Substitutions in an antibody Fv designed against TolA

The starting design was a 236-residue antibody Fv set against TolA, an inner membrane protein involved in cell envelope integrity. All structures and binding effects described here were computed, and none was observed experimentally.

Target sequence: MNRKVYLLAATLLIGCQGNDQQSQKQKQEFRVVNSWANDFINAVMGDFSDINEYAGRSCTIRVHQPKGSHKITGMRVVEGDTRLCIAATKAIQAASDKGVLPLTPGPVGEEFPLDINP

Starting design: VH: EVQLVESGGGVVQPGRSLRLSCAASGFTFSSYAMHWVRQAPGKGPEWVAVIYGDGDEKHSADSVKGRFTISRDNSFNTLYLQMNSLGPEDTAVYYCARDKEEDDWFFIPGVFDFWGQGTLVTVSS VL: QSVLTQPPSVSGAPGQRVTISCTGSSSNNLADLYVHWYQQLPGRAPKLLIFDNNKRPSGVPDRFSGSKSGTSASLAITGLQTEDEAYYYCQSNGDSVNRFVFGGGTKVTVL

Predicted complex (target, then binder):
Amino acid sequence: MNRKVYLLAATLLIGCQGNDQQSQKQKQEFRVVNSWANDFINAVMGDFSDINEYAGRSCTIRVHQPKGSHKITGMRVVEGDTRLCIAATKAIQAASDKGVLPLTPGPVGEEFPLDINP
Amino acid sequence: EVQLVESGGGVVQPGRSLRLSCAASGFTFSSYAMHWVRQAPGKGPEWVAVIYGDGDEKHSADSVKGRFTISRDNSFNTLYLQMNSLGPEDTAVYYCARDKEEDDWFFIPGVFDFWGQGTLVTVSS
Amino acid sequence: QSVLTQPPSVSGAPGQRVTISCTGSSSNNLADLYVHWYQQLPGRAPKLLIFDNNKRPSGVPDRFSGSKSGTSASLAITGLQTEDEAYYYCQSNGDSVNRFVFGGGTKVTVL
Repeated sequence: MNRKVYLLAATLLIGCQGNDQQSQKQKQEFRVVNSWANDFINAVMGDFSDINEYAGRSCTIRVHQPKGSHKITGMRVVEGDTRLCIAATKAIQAASDKGVLPLTPGPVGEEFPLDINP
Repeated sequence: EVQLVESGGGVVQPGRSLRLSCAASGFTFSSYAMHWVRQAPGKGPEWVAVIYGDGDEKHSADSVKGRFTISRDNSFNTLYLQMNSLGPEDTAVYYCARDKEEDDWFFIPGVFDFWGQGTLVTVSS
Repeated sequence: QSVLTQPPSVSGAPGQRVTISCTGSSSNNLADLYVHWYQQLPGRAPKLLIFDNNKRPSGVPDRFSGSKSGTSASLAITGLQTEDEAYYYCQSNGDSVNRFVFGGGTKVTVL
């Protein structure tokens, strides 16, 4: 069973071609975003011990986190299984309250989607 | 200041159709998910359908799926319920209800913070 | 047959406390869900009374309070007044099809 939470950053939707500097910049930004996404997921999982009870369900939450802050200022459930979504918002809030969420990197906006698919 | 005014109810024979309307005012209609909720005589409310602010996402209860269609016109601040193939089990007061969900940031959908006064639908032979 | 179970009636004298329970079924229990409460005065539409288990909207007196423990939710009315005579409904989320579900209602009678 995969405990994967997928994080999509809207700031990486730029389609660029044929430029070696642009391609290398996009590769670097992709690595930065993936590393940050893994750190974010790990921070949230620290307060989500019962996530396996939601296997096969999904939830999409839009999160707002100001640049330079380890804390969020808001969440909005977009869609998904209501029980998972409630549990996920509690886990994210707990991580935020503890100040353990990573800072958002430059390529990621202050509002980003978090896809949770245990 | 929030107002929700339902209309279009009446007495109809089984198998017929009705279209309900709900005129909204006093808030930014397009920012809110809107619901129809019905209440049969002597019973508790029953959720019927939801449509989200952009109008593209909508869901309905199993009891009305395929027969009822929720829609909205954000330019006229109006919510609709098209009811087809009506039966006696559809007899109820139909309420337009606003989901408390806003563009504000702390929402789990499904809190009905304002209700209209309802419109009565009677399905009778 | 309501998805959420409430007692059909409760009663109390003015000034007393009454409570109304709300429980889900085994297939839709209230654990890890938010529960909301509505007051329906005779001949009127329901009005939101309590949301997210225990939060009061602006304008709702603090003699109304909500709580949830495990699979059971409760609405309490303290300092019962004659105008509190009404039906009270609990409501929560359901499943992916029947997304929002209500109790059958409790009539509060003020003696």

Heavy and light chain residues carry the prefixes H: and L:, while target residues have none. Numbering is sequential along each chain and follows no antibody scheme.

The third heavy chain loop, CDR-H3, lay along a target strand. H:W105 rested against H64, G74, M75, R76 and E111, while H:F106 touched G74 and formed a backbone hydrogen bond with M75. H:I108 bridged V77 on the strand and I86 on the neighbouring helix. The light chain covered that helix, with L:N93 against T82, L:L33 against R83 and L:Y34 against I86, and the backbone of L:N29 hydrogen-bonded to R83.

The H:I108A + L:Y34T mutant's predicted grip on the target was far looser than that of the start, which served as the baseline. Both original side chains had leaned on I86, and both replacements were smaller, so hydrophobic cover was plausibly lost. No reliable pose emerged to confirm this.

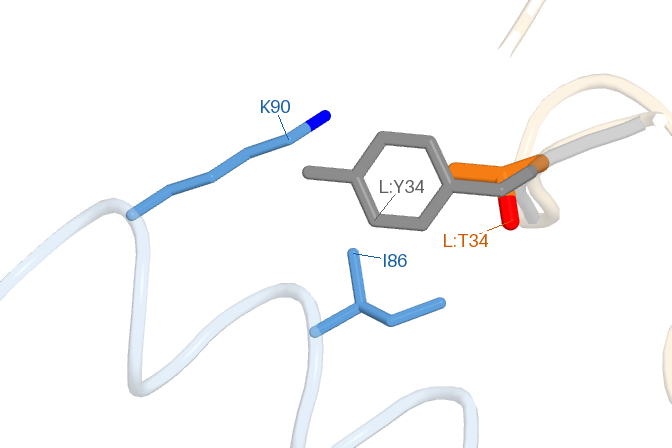
L:Y34T laid onto the earlier pose, with the old side chain gray, the new one orange and target residues I86 and K90 blue. These views use one predicted model apiece and draw its polar contacts as dashes; some don't hold up in repeat predictions, and the text doesn't count them.

The binder was next altered by H:E101G + L:N93D, and its modelled grip was greatly loosened. H:E101 had made no lasting contact, whereas L:N93 had touched T82. Glycine may have made CDR-H3 too flexible, or aspartate may have been costly to bury beside T82, but the mutant could not be placed with confidence.

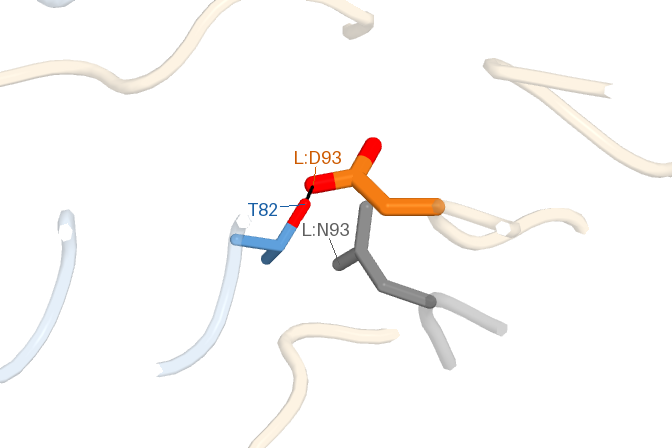
L:N93D beside target residue T82.

In a word, the prediction for H:E57R + H:F106S was neutral. Serine gave up the contacts of H:F106 with G74 and M75. Where H:E57 had lacked a steady partner, arginine hydrogen-bonded to the V78 backbone but also approached the like charge of R76. H:F107, H:I108 and H:P109 gained packing against M75, C85 and V77, respectively. Gains and losses may have cancelled, and the baseline stayed unchanged.

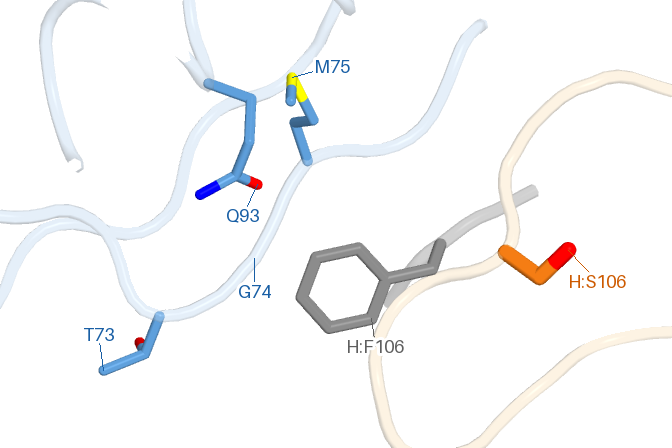
H:F106S with target residues T73, G74, M75 and Q93.

With H:F107Y + L:N93I, the binder was expected to bind far less strongly. H:F107 had only grazed M75, R76 and V77, and tyrosine added a hydroxyl to its ring. Isoleucine replaced the polar amide beside T82 with a branched hydrocarbon. Without a trustworthy pose, the cause remained open.

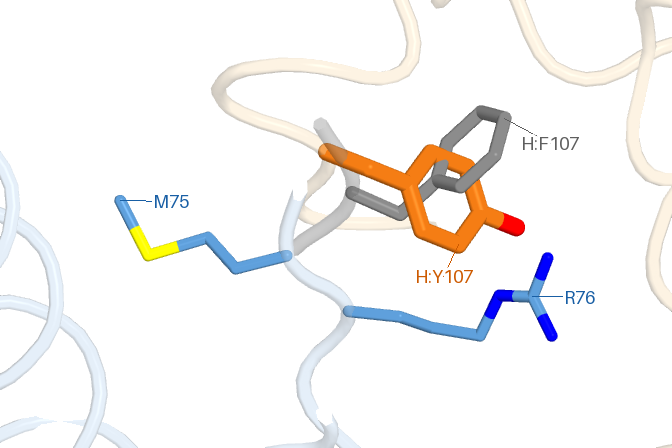
H:F107Y near target residues M75 and R76.

The binder bearing H:I108L + L:L33F was computed to engage the target far less tightly than the baseline. Both sites stayed hydrophobic, but the branching changed next to V77 and I86, and a bulky ring replaced the leucine against R83. A shape mismatch was possible, although no dependable complex was available to show it.

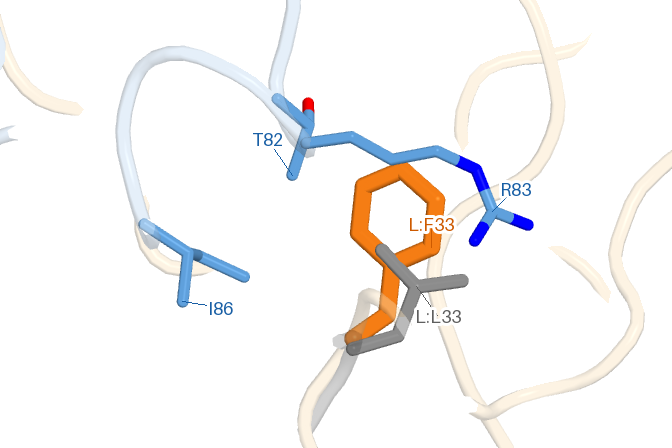
L:L33F laid onto the earlier pose, with target residues T82, R83 and I86.

Engineered into the baseline, H:V111T + L:N93H greatly tightened predicted binding. Neither residue at H:111 held a steady contact, and histidine sat against T82 as asparagine had. The differences appeared elsewhere: H:Y52 met R76, H:F106 packed against M75, and H:F107 formed a backbone hydrogen bond with M75, while H:W105 left R76 and E111. This suggested that CDR-H3 had settled better along the strand, though neither substitution could be credited alone. The mutant became the baseline.

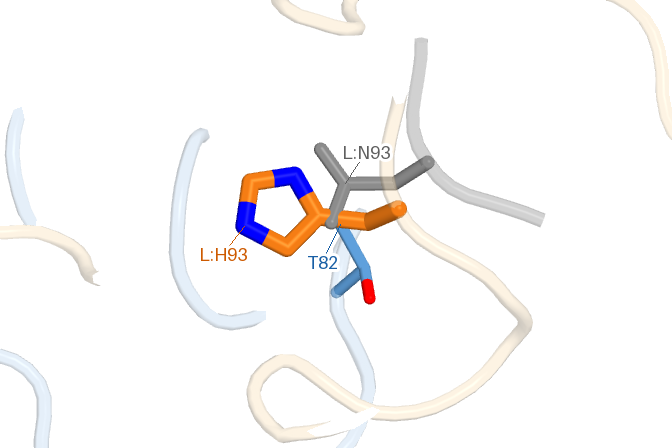
L:N93H beside target residue T82.

The H:E101P + L:R99D mutant's computed grip was tighter than before. Neither position had a stable target contact before or after, so contacts did not explain the gain. Proline restricts the backbone and might have steadied CDR-H3, but the charge reversal could equally have mattered. Both substitutions were carried forward.

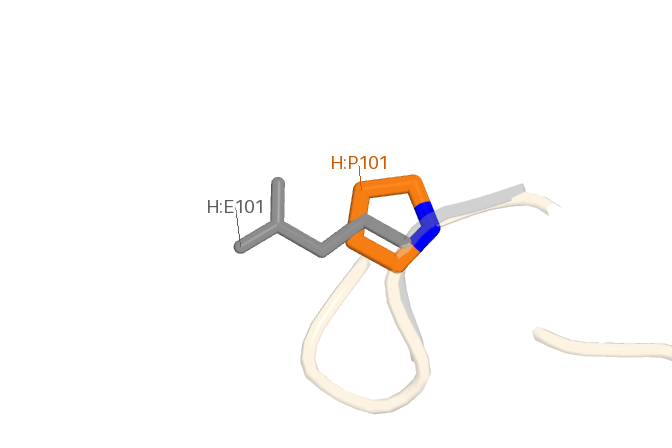
H:E101P, with no target residue close enough to be drawn.

The baseline was then altered by L:N28K + L:Y34D, which loosened its predicted grip. L:N28 had been hydrogen-bonded to R83, whereas lysine pressed a positive charge against that arginine. Aspartate lost the tyrosine's contact with I86. These costs apparently outweighed the heavy chain's gains: a hydrogen bond from H:Y52 to the V77 backbone, a salt bridge between H:D54 and R76, and contact between H:E57 and V78.

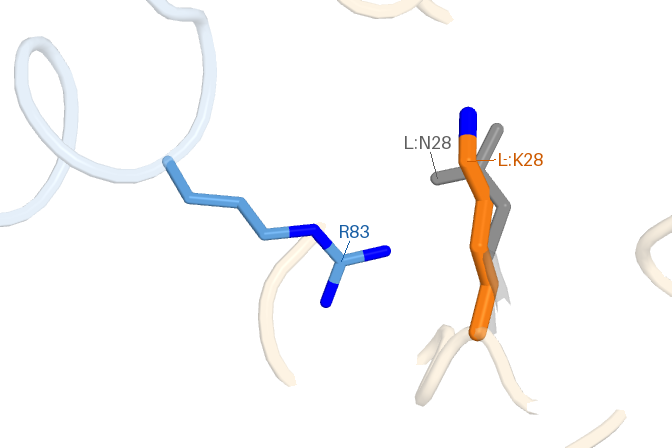
L:N28K beside target residue R83.

Summed up briefly, the prediction for L:L33D + L:H93K was far worse. Leucine had lain against R83, but aspartate merely brushed T82 and I86 and formed no salt bridge with the arginine. Lysine still touched T82. L:N29 lost its hydrogen bond to R83 and H:I108 came away from I86, suggesting that the fit over the helix had been broadly disturbed.

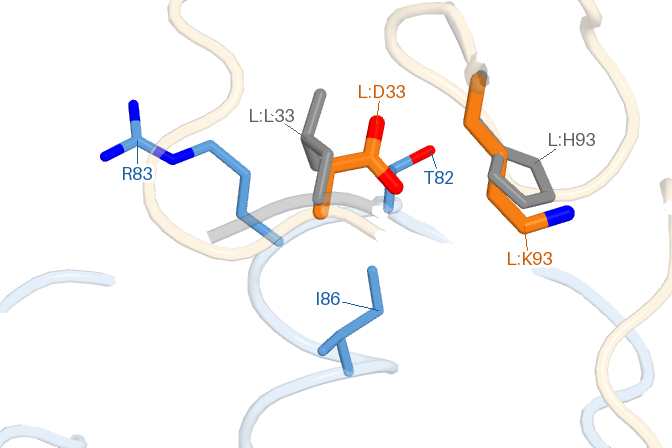
L:L33D + L:H93K with target residues T82, R83 and I86.

Given H:I108L + L:S96F, the binder was expected to bind about as strongly as before. Leucine kept the contacts with V77 and I86, and the hydrogen bond from L:96 to T82 survived, presumably because it came from the backbone. This tolerance of leucine cast suspicion on L:L33F in the earlier pairing, although the baseline had changed since. Neither substitution was kept.

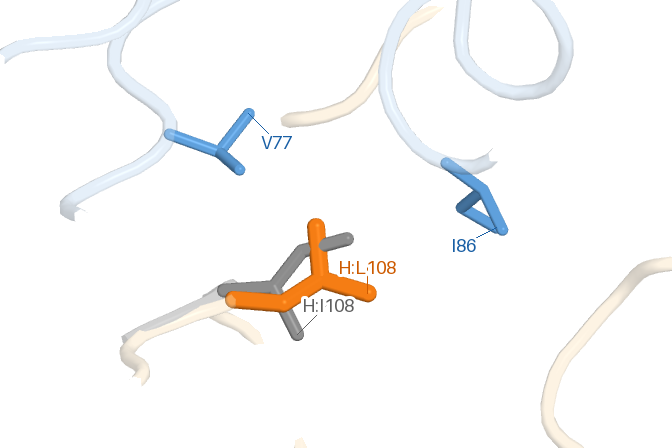
H:I108L with target residues V77 and I86.

The binder bearing H:F107I + L:D95E was modelled to engage the target less tightly than the baseline. Isoleucine preserved the backbone hydrogen bonds with M75 and V77 and the packing against R76, and glutamate preserved the backbone bonds to T82. H:W105 gained contact with I72, while L:N28 lost its bond to R83. Such modest shifts did not clearly account for the decline.

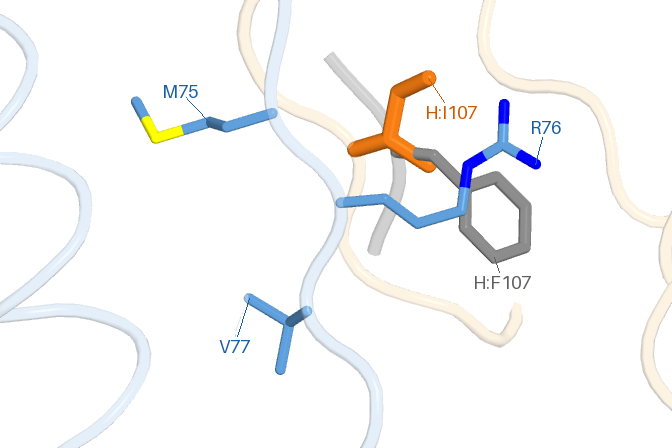
H:F107I with target residues M75, R76 and V77.

Introduced into the baseline, H:F107L + L:D32N weakened predicted binding. Leucine lost the phenylalanine's backbone pairing with M75 and V77 and its contact with R76, and only skimmed V77 and T89. H:W105 also lost its backbone bond with M75, and H:F106 left T89. Since L:32 stayed at the fringe of R83 and I86, disrupted strand pairing seemed the likelier cause.

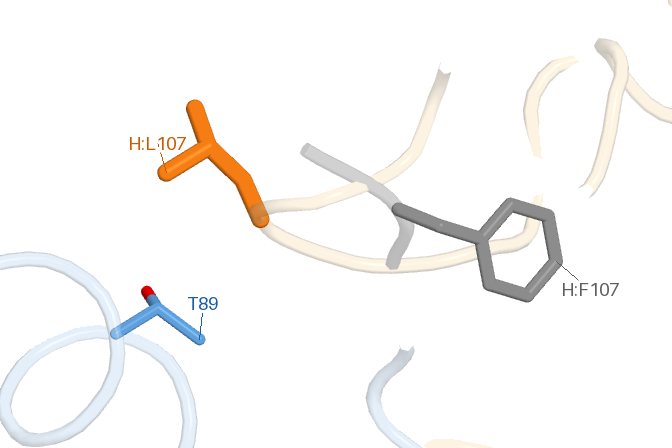
H:F107L near target residue T89, with the old binder laid onto the new pose.

The H:E102P + H:I108V mutant's modelled grip was far looser than the baseline's. Proline lost the glutamate's faint contact with R76, and the shorter valine scarcely reached V77 and I86. H:W105 lost its backbone bond with M75, and H:F106 parted from M75 and T89. New contacts of H:W105 with G74 and H:F107 with M75 evidently did not compensate. Either a constrained backbone or an underfilled hydrophobic patch could have displaced the loop.

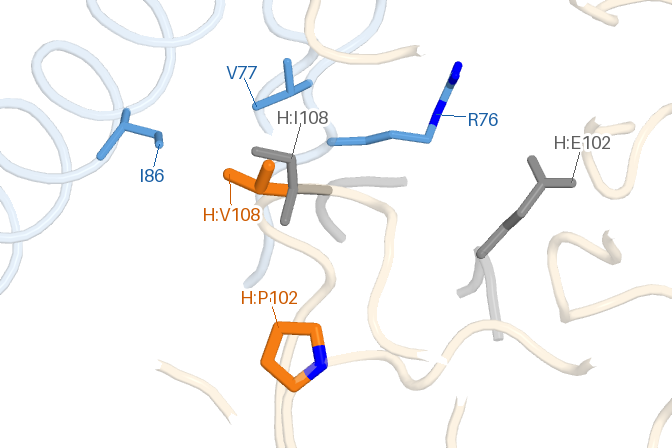
H:E102P + H:I108V with target residues R76, V77 and I86.

The binder was altered by H:F106L + L:D95Q, and its computed grip was tightened. Leucine kept the contacts with M75 and T89, and glutamine kept the backbone bonds to T82. H:W105 gained packing against I72 and M75, although H:I108 lost I86. A smaller neighbour may have let the tryptophan settle, or removing a negative charge near D81 may have helped. Both substitutions joined the baseline.

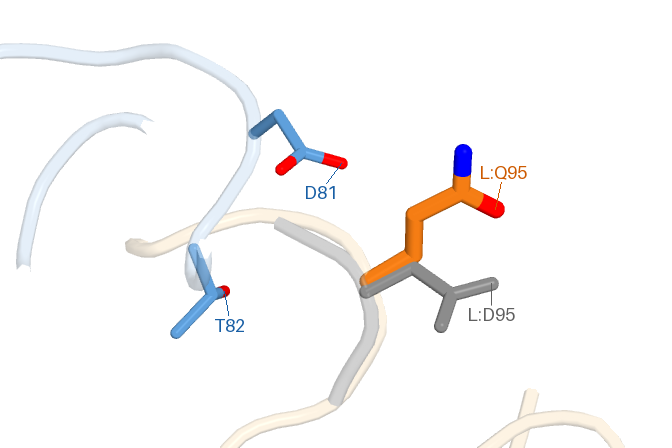
L:D95Q with target residues D81 and T82.

In short, H:E102S + H:L106Y was predicted to be far worse. Serine lost the glancing contact with R76, and tyrosine only grazed M75 and R76 where leucine had nestled against M75 and T89. The longer, hydroxyl-bearing ring may have fitted poorly between strand and helix, though its effect could not be separated from the serine's.

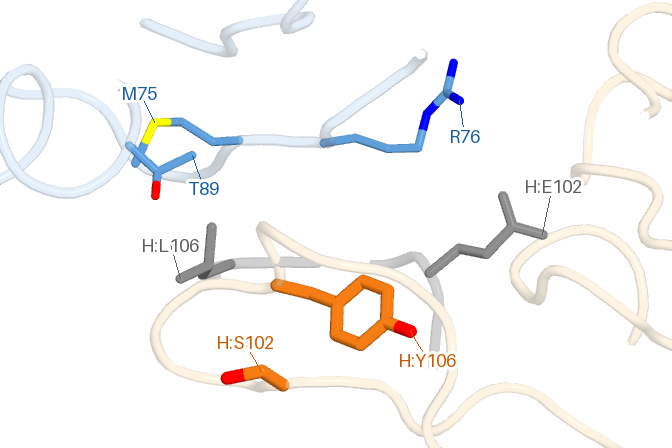
H:E102S + H:L106Y with target residues M75, R76 and T89.

The best design overall carried H:E101P + H:F106L + H:V111T + L:N93H + L:D95Q + L:R99D. It was predicted to bind far better than the start, with a confidently modelled interface.

Final design: VH: EVQLVESGGGVVQPGRSLRLSCAASGFTFSSYAMHWVRQAPGKGPEWVAVIYGDGDEKHSADSVKGRFTISRDNSFNTLYLQMNSLGPEDTAVYYCARDKPEDDWLFIPGTFDFWGQGTLVTVSS VL: QSVLTQPPSVSGAPGQRVTISCTGSSSNNLADLYVHWYQQLPGRAPKLLIFDNNKRPSGVPDRFSGSKSGTSASLAITGLQTEDEAYYYCQSHGQSVNDFVFGGGTKVTVL

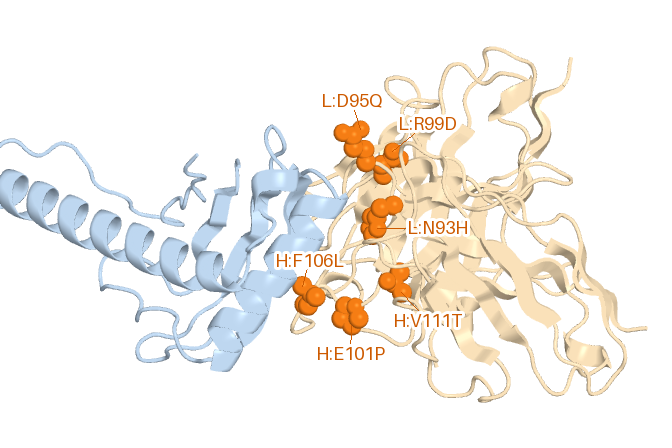
The whole final complex, with the target pale blue, the binder pale orange and side chains that differ from the start as orange spheres.

Along the target strand, the predictions favored backbone pairing, from H:W105 to M75 and from H:F107 to M75 and V77, surrounded by hydrophobic side chains. That meant tryptophan at H:105 spread over I72 to M75 and Q93, leucine at H:106 between M75 and T89, phenylalanine at H:107 against R76, and isoleucine or leucine at H:108 against V77. H:E57 added a salt bridge to R76.

At the helix, they favored leucine at L:33 against T82 and R83, tyrosine at L:34 over I86, and histidine at L:93 against T82. The backbone from L:G94 to L:V97 hydrogen-bonded to T82, and that of L:N29 to R83. L:V97 also packed among V77, E79, T82 and C85, while L:N98 bonded to the V78 backbone.

Because substitutions came in pairs, each warning is tentative. The predictions disfavored shrinking H:108, replacing H:F107, putting tyrosine at H:106, trading L:L33 or L:Y34 for small polar residues, enlarging L:33, placing charged residues or isoleucine at L:93, and bringing a positive charge up to R83.